Antibody Fv edits against a plant MADS-box protein

The site posed a problem of mixed chemistry: one binder had to cover greasy side chains on a set of strands while satisfying the charges on a nearby helix. The target was a MADS-box domain-containing protein from Mesangiospermae. All structures and binding outcomes here were computed, and none came from an assay.

Target sequence: MAGKRERIAIRRIDNLAARQVTFSKRRRGLFKKAEELSILCDAEVGLVVFSATGKLFNFASSRT

Starting Fv, the first baseline: VH: EVQLQQSGAELVRAGSSVKMSCKASGYVSPIAVTNWVKQRPGQGLEWIGYINHYDGTTKYNEKFKGKTTLTVDKSSSTAYMQLRSLTSEDSAVYFCARNEVKHLTNGLEYWGQGTTLTVSS VL: DIQMTQTTSSLSASLGDRVTISCRASQDVYKMLNWYQQKPDGTVSLLIYYSYKLYSGVPSRFSGSGSGTDYSLTISNLEQEDIATYFCQQTDSETDTFGGGTKLEIK

Structure prediction before any mutation:
């Protein structure tokens, strides 16, 4: 453990504005990890995420 | 491989409504999002909103809330945009553009040819 | 409310030139940045997605780069068919935003 951090309980966030902020932060982190995995480990990664408002977010590590 | 065919040009009177269509054909994915984009003469592209074909959810640019209704007919793979209470400010070319899951892009891979709307007094 | 700024609204270049078109976001868009080409006849097509990825069928003389708030599209070895207006688009937020466009002309 790199530091002292309280573990976040994983449950639905009720406040809509807070939910959107958390979604954006978590989605960005997920895509960053996918990109790193593809570059560092030469992995092929594809991700599809729908937001609660139906917006489609995609990531792919390569395109030919 | 997917083609988007938009309905024909419209000449309408101020105060009326119009409904234009965007039909997808070819290898159409059931998991897709249709976006609508406005372009006034000599101007750039303005995002209106999207409709998710999978679950029917919509999101609108705040500027177009109340002006615009987006719907989809899944059986014919056709998206619709209705504009109401038309003014001369609504005169523009309107594009539909489609993002499909299978391409794994965040881009609008397919664009219709545009529908020209002219609103007369 | 993410604003996308293309400071250069019009650009003239010669055939064979290398041109760079800039796009700035009002905040970090985390490479969720696409480039589109609109031909003079009004036809719009996707060129680049995720800041640097070339869409299928797009000539390799097109490339994209950038991160954070600053992004660019580069066209190497400019050809006549590259006469068009180029738009950036951010897709990081729930609402999309296009830049104002950069019109490319051959001098």
């Amino acid at each position: 453990m790199a530091g002292k951090r309280e573990r976040i309980a994983i449950r639905r966030i009720d406040n809509l504005a807070a939910r959107q902020v958390t979604f954006s932060k978590r989605r960005r982190g997920l895509f960053k990890k996918a990109e790193e995995l593809s570059i560092l480990c030469d992995a092929e990664v594809g991700l599809v995420v729908f937001s609660a408002t139906g917006k489609l977010f995609n990531f792919a590590s390569s395109r030919t | 491989e997917v083609q988007l065919q938009q309905s024909g040009a419209e000449l309408v009177r101020a105060g009326s409504s119009v409904k234009m269509s965007c039909k997808a054909s070819g290898y159409v994915s059931p998991i897709a999002v249709t976006n609508w984009v406005k372009q006034r003469p000599g101007q750039g592209l303005e995002w209106i909103g999207y409709i998710n074909h999978y679950d029917g959810t919509t999101k609108y640019n705040e500027k177009f809330k109340g002006k615009t209704t987006l719907t989809v007919d899944k059986s014919s793979s056709t998206a619709y945009m209705q504009l109401r209470s038309l003014t001369s400010e609504d005169s523009a070319v309107y594009f539909c553009a489609r993002n499909e899951v299978k391409h794994l892009t965040n881009g609008l891979e397919y664009w219709g040819q545009g529908t020209t709307l002219t609103v007369s007094s | 409310d993410i604003q996308m700024t293309q400071t250069t609204s019009s650009l003239s270049a010669s055939l064979g030139d290398r041109v760079t078109i800039s796009c700035r976001a009002s905040q970090d868009v985390y490479k969720m940045l696409n480039w589109y080409q609109q031909k003079p006849d009004g036809t719009v097509s996707l060129l680049i997605y995720y800041s640097y990825k070339l869409y299928s069928g797009v000539p390799s003389r097109f490339s994209g780069s950038g991160s954070g708030t600053d992004y660019s599209l580069t066209i190497s070895n400019l050809e006549q068919e590259d006469i068009a207006t180029y738009f950036c688009q951010q897709t990081d937020s729930e609402t999309d935003t296009f830049g104002g466009g950069t019109k490319l002309e051959i001098k």

Numbering runs sequentially along each chain, following no antibody scheme. Binder residues are marked heavy or light, and unmarked residues belong to the target.

1. Grafting heavy T57S + light K53R onto the baseline left its predicted grip about the same. In CDR-H2, serine gave up threonine's hydrogen bond to the T53 backbone. In CDR-L2, arginine kept lysine's bond to the A60 backbone, added one to the S61 backbone and lay against F59 and S61. Gain and loss may have cancelled, and neither edit was kept.

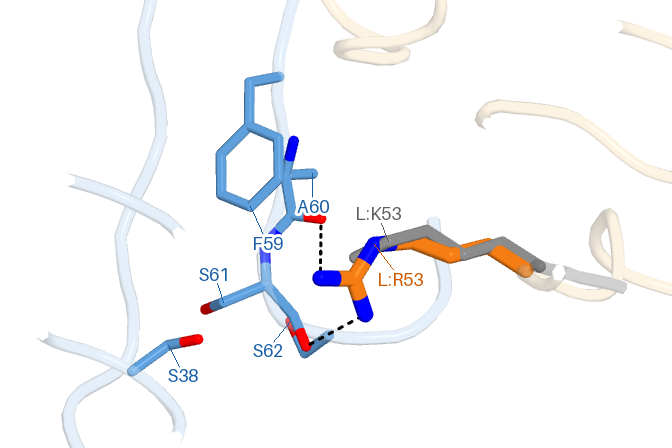
Light K53R near F59, A60 and S61, with the old side chain gray, the new one orange and target residues blue. Only one of the repeated predictions is pictured each time, with dashes for its possible hydrogen bonds; the text counts only contacts that most of the models share.

2. Our model estimated that heavy Y50D + light D96E barely changed binding. The CDR-H2 tyrosine had hydrogen-bonded to T53 and the K55 backbone while resting on G54 and K55. Aspartate replaced all this with a salt bridge to K55, and the CDR-L3 glutamate preserved the existing bridge to that lysine. Charge pairing perhaps compensated for the missing ring. The baseline stayed.

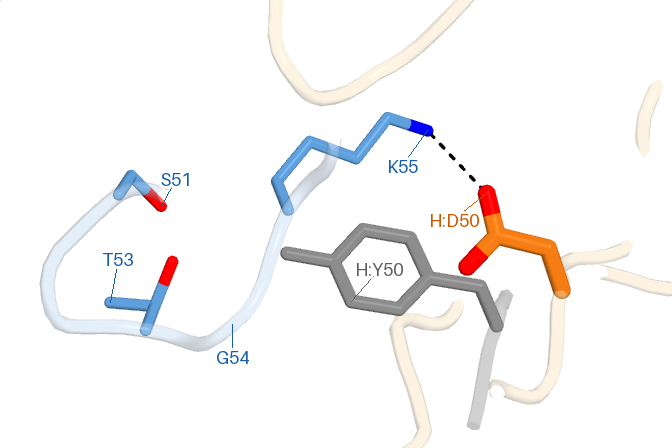
Heavy Y50D beside T53, G54 and K55.

3. Relative to the baseline, heavy V33K + heavy T57S + light Y30D + light Y55R was predicted to bind far worse. No reliable pose emerged, so new contacts could not be read. Heavy V33 had rested on L56 and light Y30 on R28, while light Y55 had no stable contact. Placing a charge against the greasy L56 was one plausible cost.

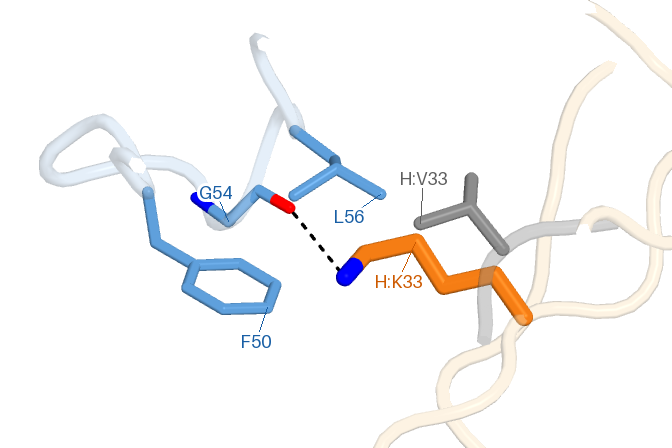
Heavy V33K with F50, G54 and L56.

4. Predicted affinity for heavy L104A + light D92F declined from the baseline. The CDR-H3 leucine had touched A60, and the CDR-L3 aspartate had formed salt bridges with helix residues R27 and R28 and a backbone hydrogen bond to R27. Phenylalanine could not supply that charge, a possible cause, although the mutant's placement was too uncertain to tell.

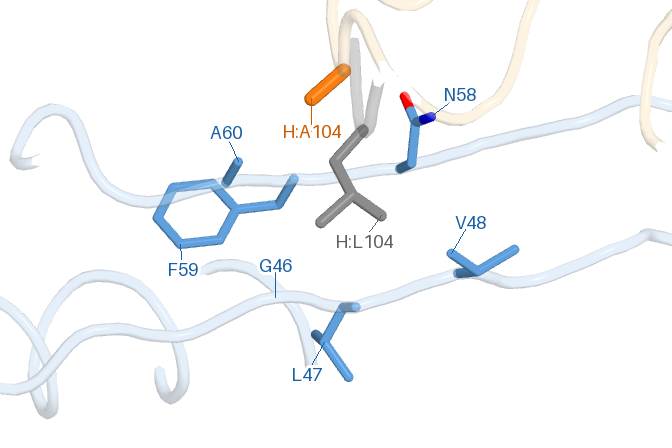
Heavy L104A near G46, N58 and A60.

5. Adding light Y52E + light D92P greatly loosened the predicted grip and left no trustworthy pose. The CDR-L2 tyrosine had hydrogen-bonded to E35, which a glutamate would tend to repel. Proline removed the charge facing R27 and R28 and would also constrain the loop. Either edit could have been responsible.

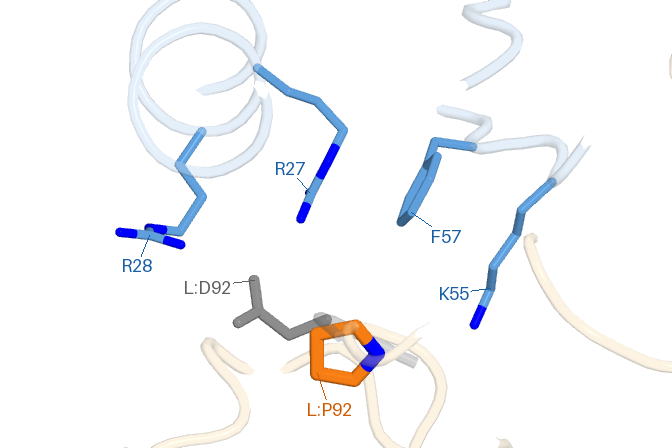
Light D92P with R27, R28, K55 and F57.

6. The model estimated that heavy Y50W + light Y30K sharply diminished binding, and it could not place the mutant with confidence. Tryptophan lacked the hydroxyl of the tyrosine beside T53, while lysine put a positive charge where a CDR-L1 ring had lain against R28. Repulsion was plausible, but this mutant could not separate the edits.

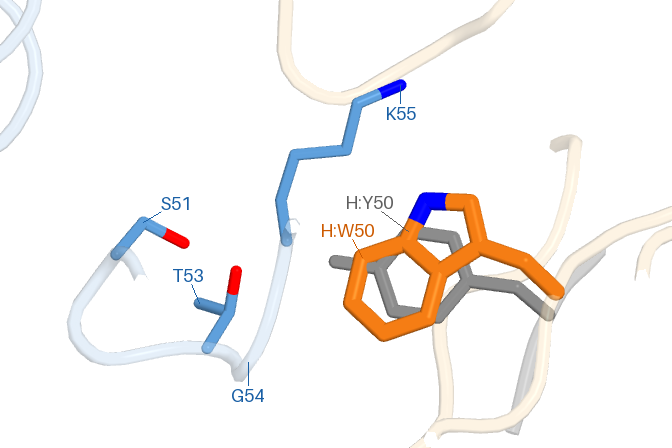
Heavy Y50W beside T53, G54 and K55.

7. Heavy L104P + light S93G probably bound about as well as the baseline, by prediction. Proline retained the contact with A60 and also met N58. Glycine preserved serine's hydrogen bond to K55, which ran through the binder's backbone and so needed no side chain. Neither edit was carried forward.

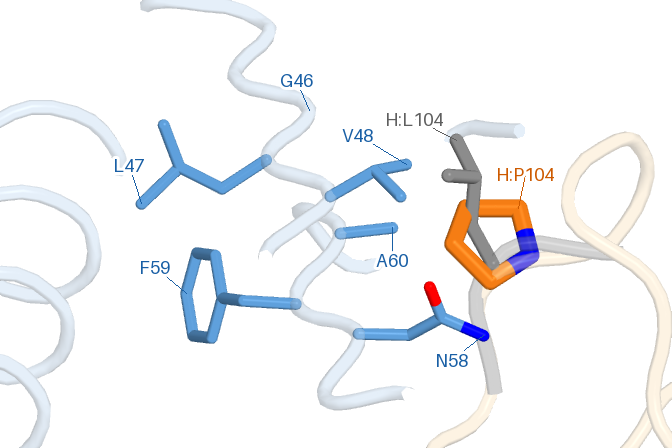
Heavy L104P near N58 and A60.

8. Computed affinity for light M32D + light Y49W showed no real departure from the baseline. In CDR-L1, methionine's packing against F31 and F57 gave way to a salt bridge with R27. The framework tryptophan reached F59 and A60, where tyrosine had made no lasting contact. Hydrophobic contact seemed to have moved without net benefit, and the baseline stayed.

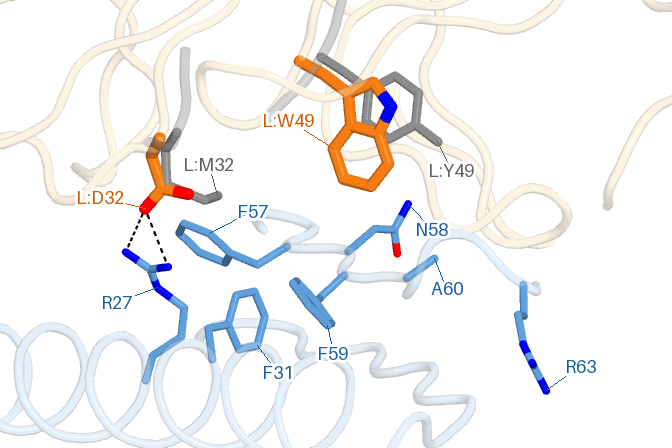
Light M32D + light Y49W with R27, F31, F57, F59 and A60.

9. Grafting on heavy V33I + heavy L104M + light Y30F + light Y49F left the modelled grip essentially unchanged. Isoleucine still met L56, and light F30 still lay against R28, suggesting that the hydroxyl there was dispensable. Light F49 stayed clear of the target. Methionine spread beyond A60 to G46, V48 and N58, yet the mutant gained nothing overall and was set aside.

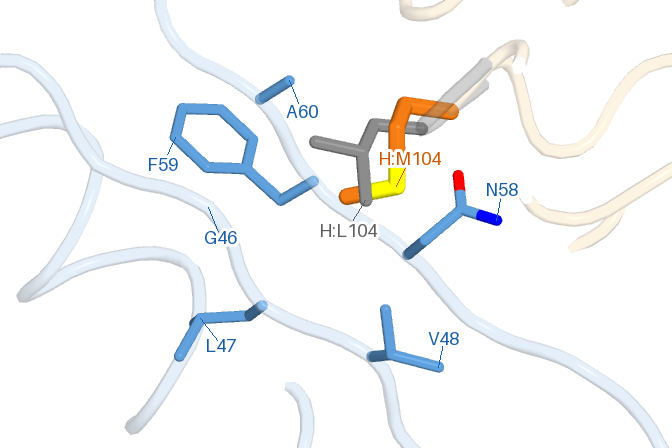
Heavy L104M near G46, V48, N58 and A60.

10. Our model estimated that heavy A32S + heavy L104P + heavy L108D + light K53R boosted binding. Arginine exchanged lysine's bond to the A60 backbone for bonds to S38 and the S61 backbone, and packed against F59 and S61. Light Y50 gained a hydrogen bond to E35, while heavy N106 lost its bond to the N58 backbone. The new serine only grazed F50, the proline left A60 to brush G46 and L47, and the aspartate made no stable contact. The arginine and proline had each appeared in neutral mutants, so no single edit could be credited. All four entered the baseline.

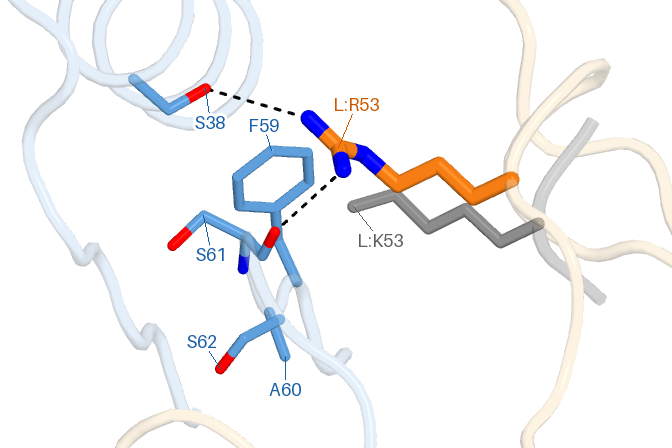
Light K53R with S38, F59, A60 and S61.

11. Relative to this new baseline, heavy I31Q + light D92Y was expected to bind far worse. It gave no dependable pose. Glutamine put a polar group where the CDR-H1 isoleucine had packed against F50, and tyrosine removed the charge paired with R27 and R28. Both changes looked chemically costly.

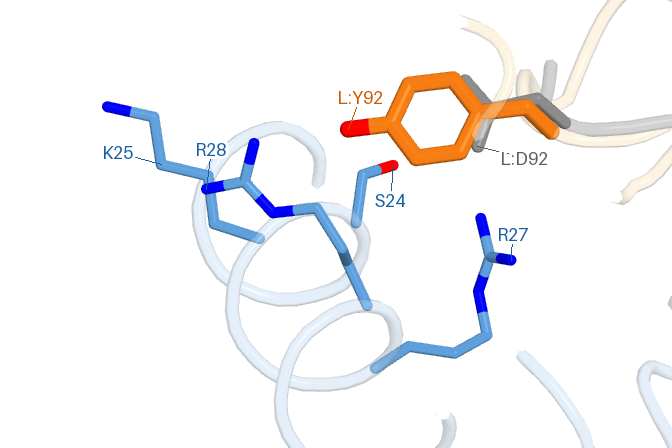
Light D92Y near R27 and R28.

12. Predicted affinity fell with heavy N106Y + light D96E. The CDR-H3 tyrosine packed against A60, where asparagine had only skimmed N58 and A60, and glutamate maintained the salt bridge to K55. These contacts did not explain the decline.

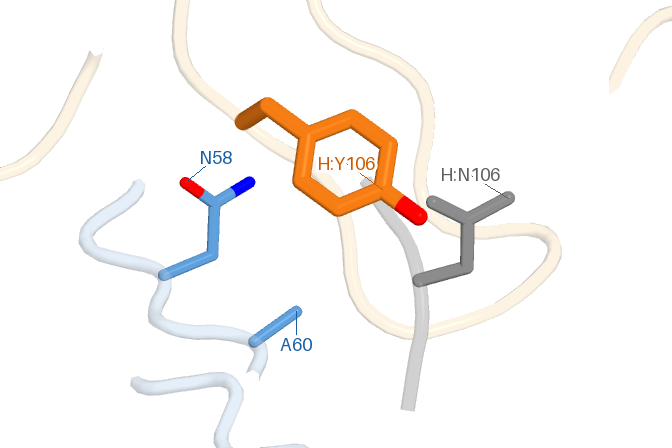
Heavy N106Y near N58 and A60, with the old binder laid onto the new pose.

13. Introducing heavy Y50L + light K31N + light Y50I + light D92E loosened the predicted grip. Leucine still covered G54 and K55 but lost tyrosine's hydrogen bonds. Asparagine dropped the salt bridge to E35, isoleucine left E35 and F59, and light Y52 also lost hold of E35. Glutamate kept the bridges to R27 and R28 without the backbone bond. Abandoning E35 was a likely contributor.

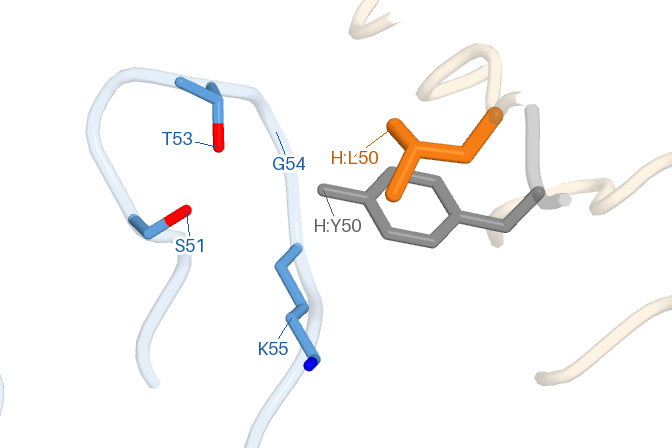
Heavy Y50L beside T53, G54 and K55.

14. The model estimated a large loss of binding for heavy N52A + light Y50S + light R53K + light T91I. Alanine lost the hydrogen bond to the G54 backbone, and serine reached neither E35 nor F59. Lysine left S38, F59 and S61 to pair with E35, from which light K31 and light Y52 disengaged. Isoleucine retained the backbone bond to K55. The new salt bridge apparently could not replace the wider network.

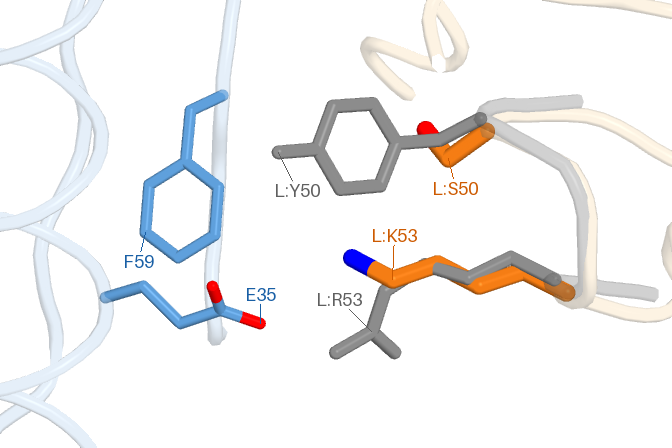
Light R53K + light Y50S near E35 and F59, with the old binder laid onto the new pose.

15. Against the baseline, heavy D108S + light R53S + light D92E + light E94D was predicted to bind worse. Heavy position 108 remained out of contact, and light D94 still bonded to T53. Light S53 bonded to the A60 backbone but lost arginine's reach to S38, F59 and S61. Light E92 again kept the salt bridges without the backbone bond, and heavy Y50 lost its bond to K55. These losses may have added up.

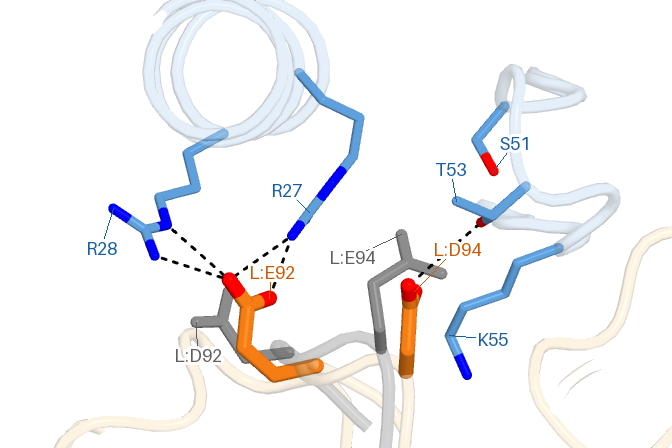
Light D92E + light E94D with R27, R28 and T53.

16. Computed affinity for heavy Y50W + light Y49F stayed level with the baseline. Tryptophan covered G54 and K55 without tyrosine's hydrogen bonds, while heavy T57 bonded to the T53 backbone. Phenylalanine, like the tyrosine before it, merely brushed A60. This tolerance pointed toward light Y30K as the trouble in mutant 6, although the baselines differed. Neither edit was kept.

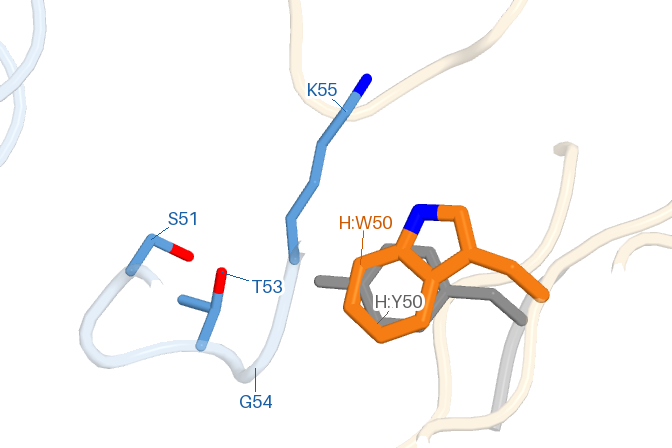
Heavy Y50W with S51, T53, G54 and K55.

17. Grafting heavy G107V + heavy E109Y onto the baseline greatly improved its predicted grip. Valine packed against N58, which glycine had scarcely touched, and tyrosine hydrogen-bonded to N58, where glutamate had made no steady contact. Heavy P104 and heavy T105 settled onto G46, although heavy V33 left L56. CDR-H3 seemed better seated on the strands, perhaps also stiffened by losing its glycine. The edits were not tested separately, and both were kept.

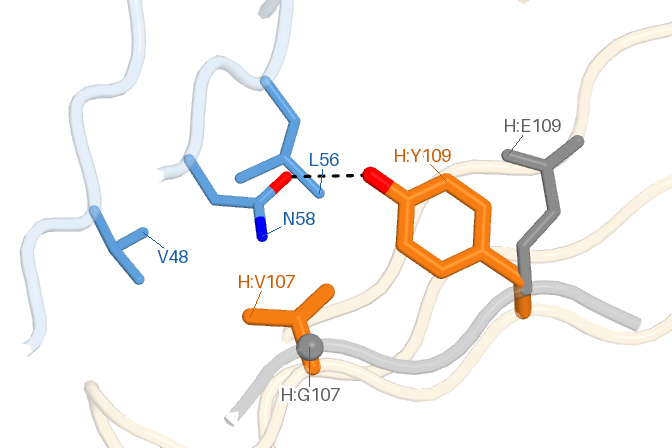
Heavy G107V + heavy E109Y with V48, L56 and N58.

Mutant 17 was the best design overall, predicted to bind far better than the start and with a confidently modelled interface. It carried heavy A32S + L104P + G107V + L108D + E109Y and light K53R.

Final Fv: VH: EVQLQQSGAELVRAGSSVKMSCKASGYVSPISVTNWVKQRPGQGLEWIGYINHYDGTTKYNEKFKGKTTLTVDKSSSTAYMQLRSLTSEDSAVYFCARNEVKHPTNVDYYWGQGTTLTVSS VL: DIQMTQTTSSLSASLGDRVTISCRASQDVYKMLNWYQQKPDGTVSLLIYYSYRLYSGVPSRFSGSGSGTDYSLTISNLEQEDIATYFCQQTDSETDTFGGGTKLEIK

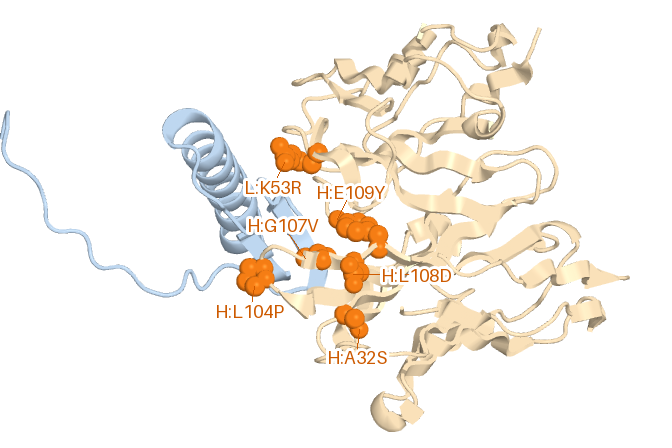
The final complex, with the target pale blue, the binder pale orange and side chains differing from the start as orange spheres.

On the strands, the predictions favored nonpolar side chains at heavy I31 and heavy V101, covering F50, V48 and L56 between them. They also favored a compact hydrophobe at heavy 107 together with a hydrogen-bonding ring at heavy 109, both against N58. At the T53 to K55 turn, heavy N52 and light E94 supplied hydrogen bonds and light D96 a countercharge, while heavy 50 tolerated tyrosine, tryptophan or aspartate in the combinations tried.

On the helix, the favored pattern was aspartate at light 92 for R27 and R28, an aromatic ring at light 30 against R28, and light K31, Y50 and Y52 around E35. A long arginine at light 53 reached F59 and the backbone beyond it.

Every mutant that replaced light D92, even with glutamate, was predicted to bind worse, as were those that removed the light Y50 ring or put a charge at light 30 or heavy 33. Since edits always came in groups, these were inferred risks, but the predictions favored avoiding them.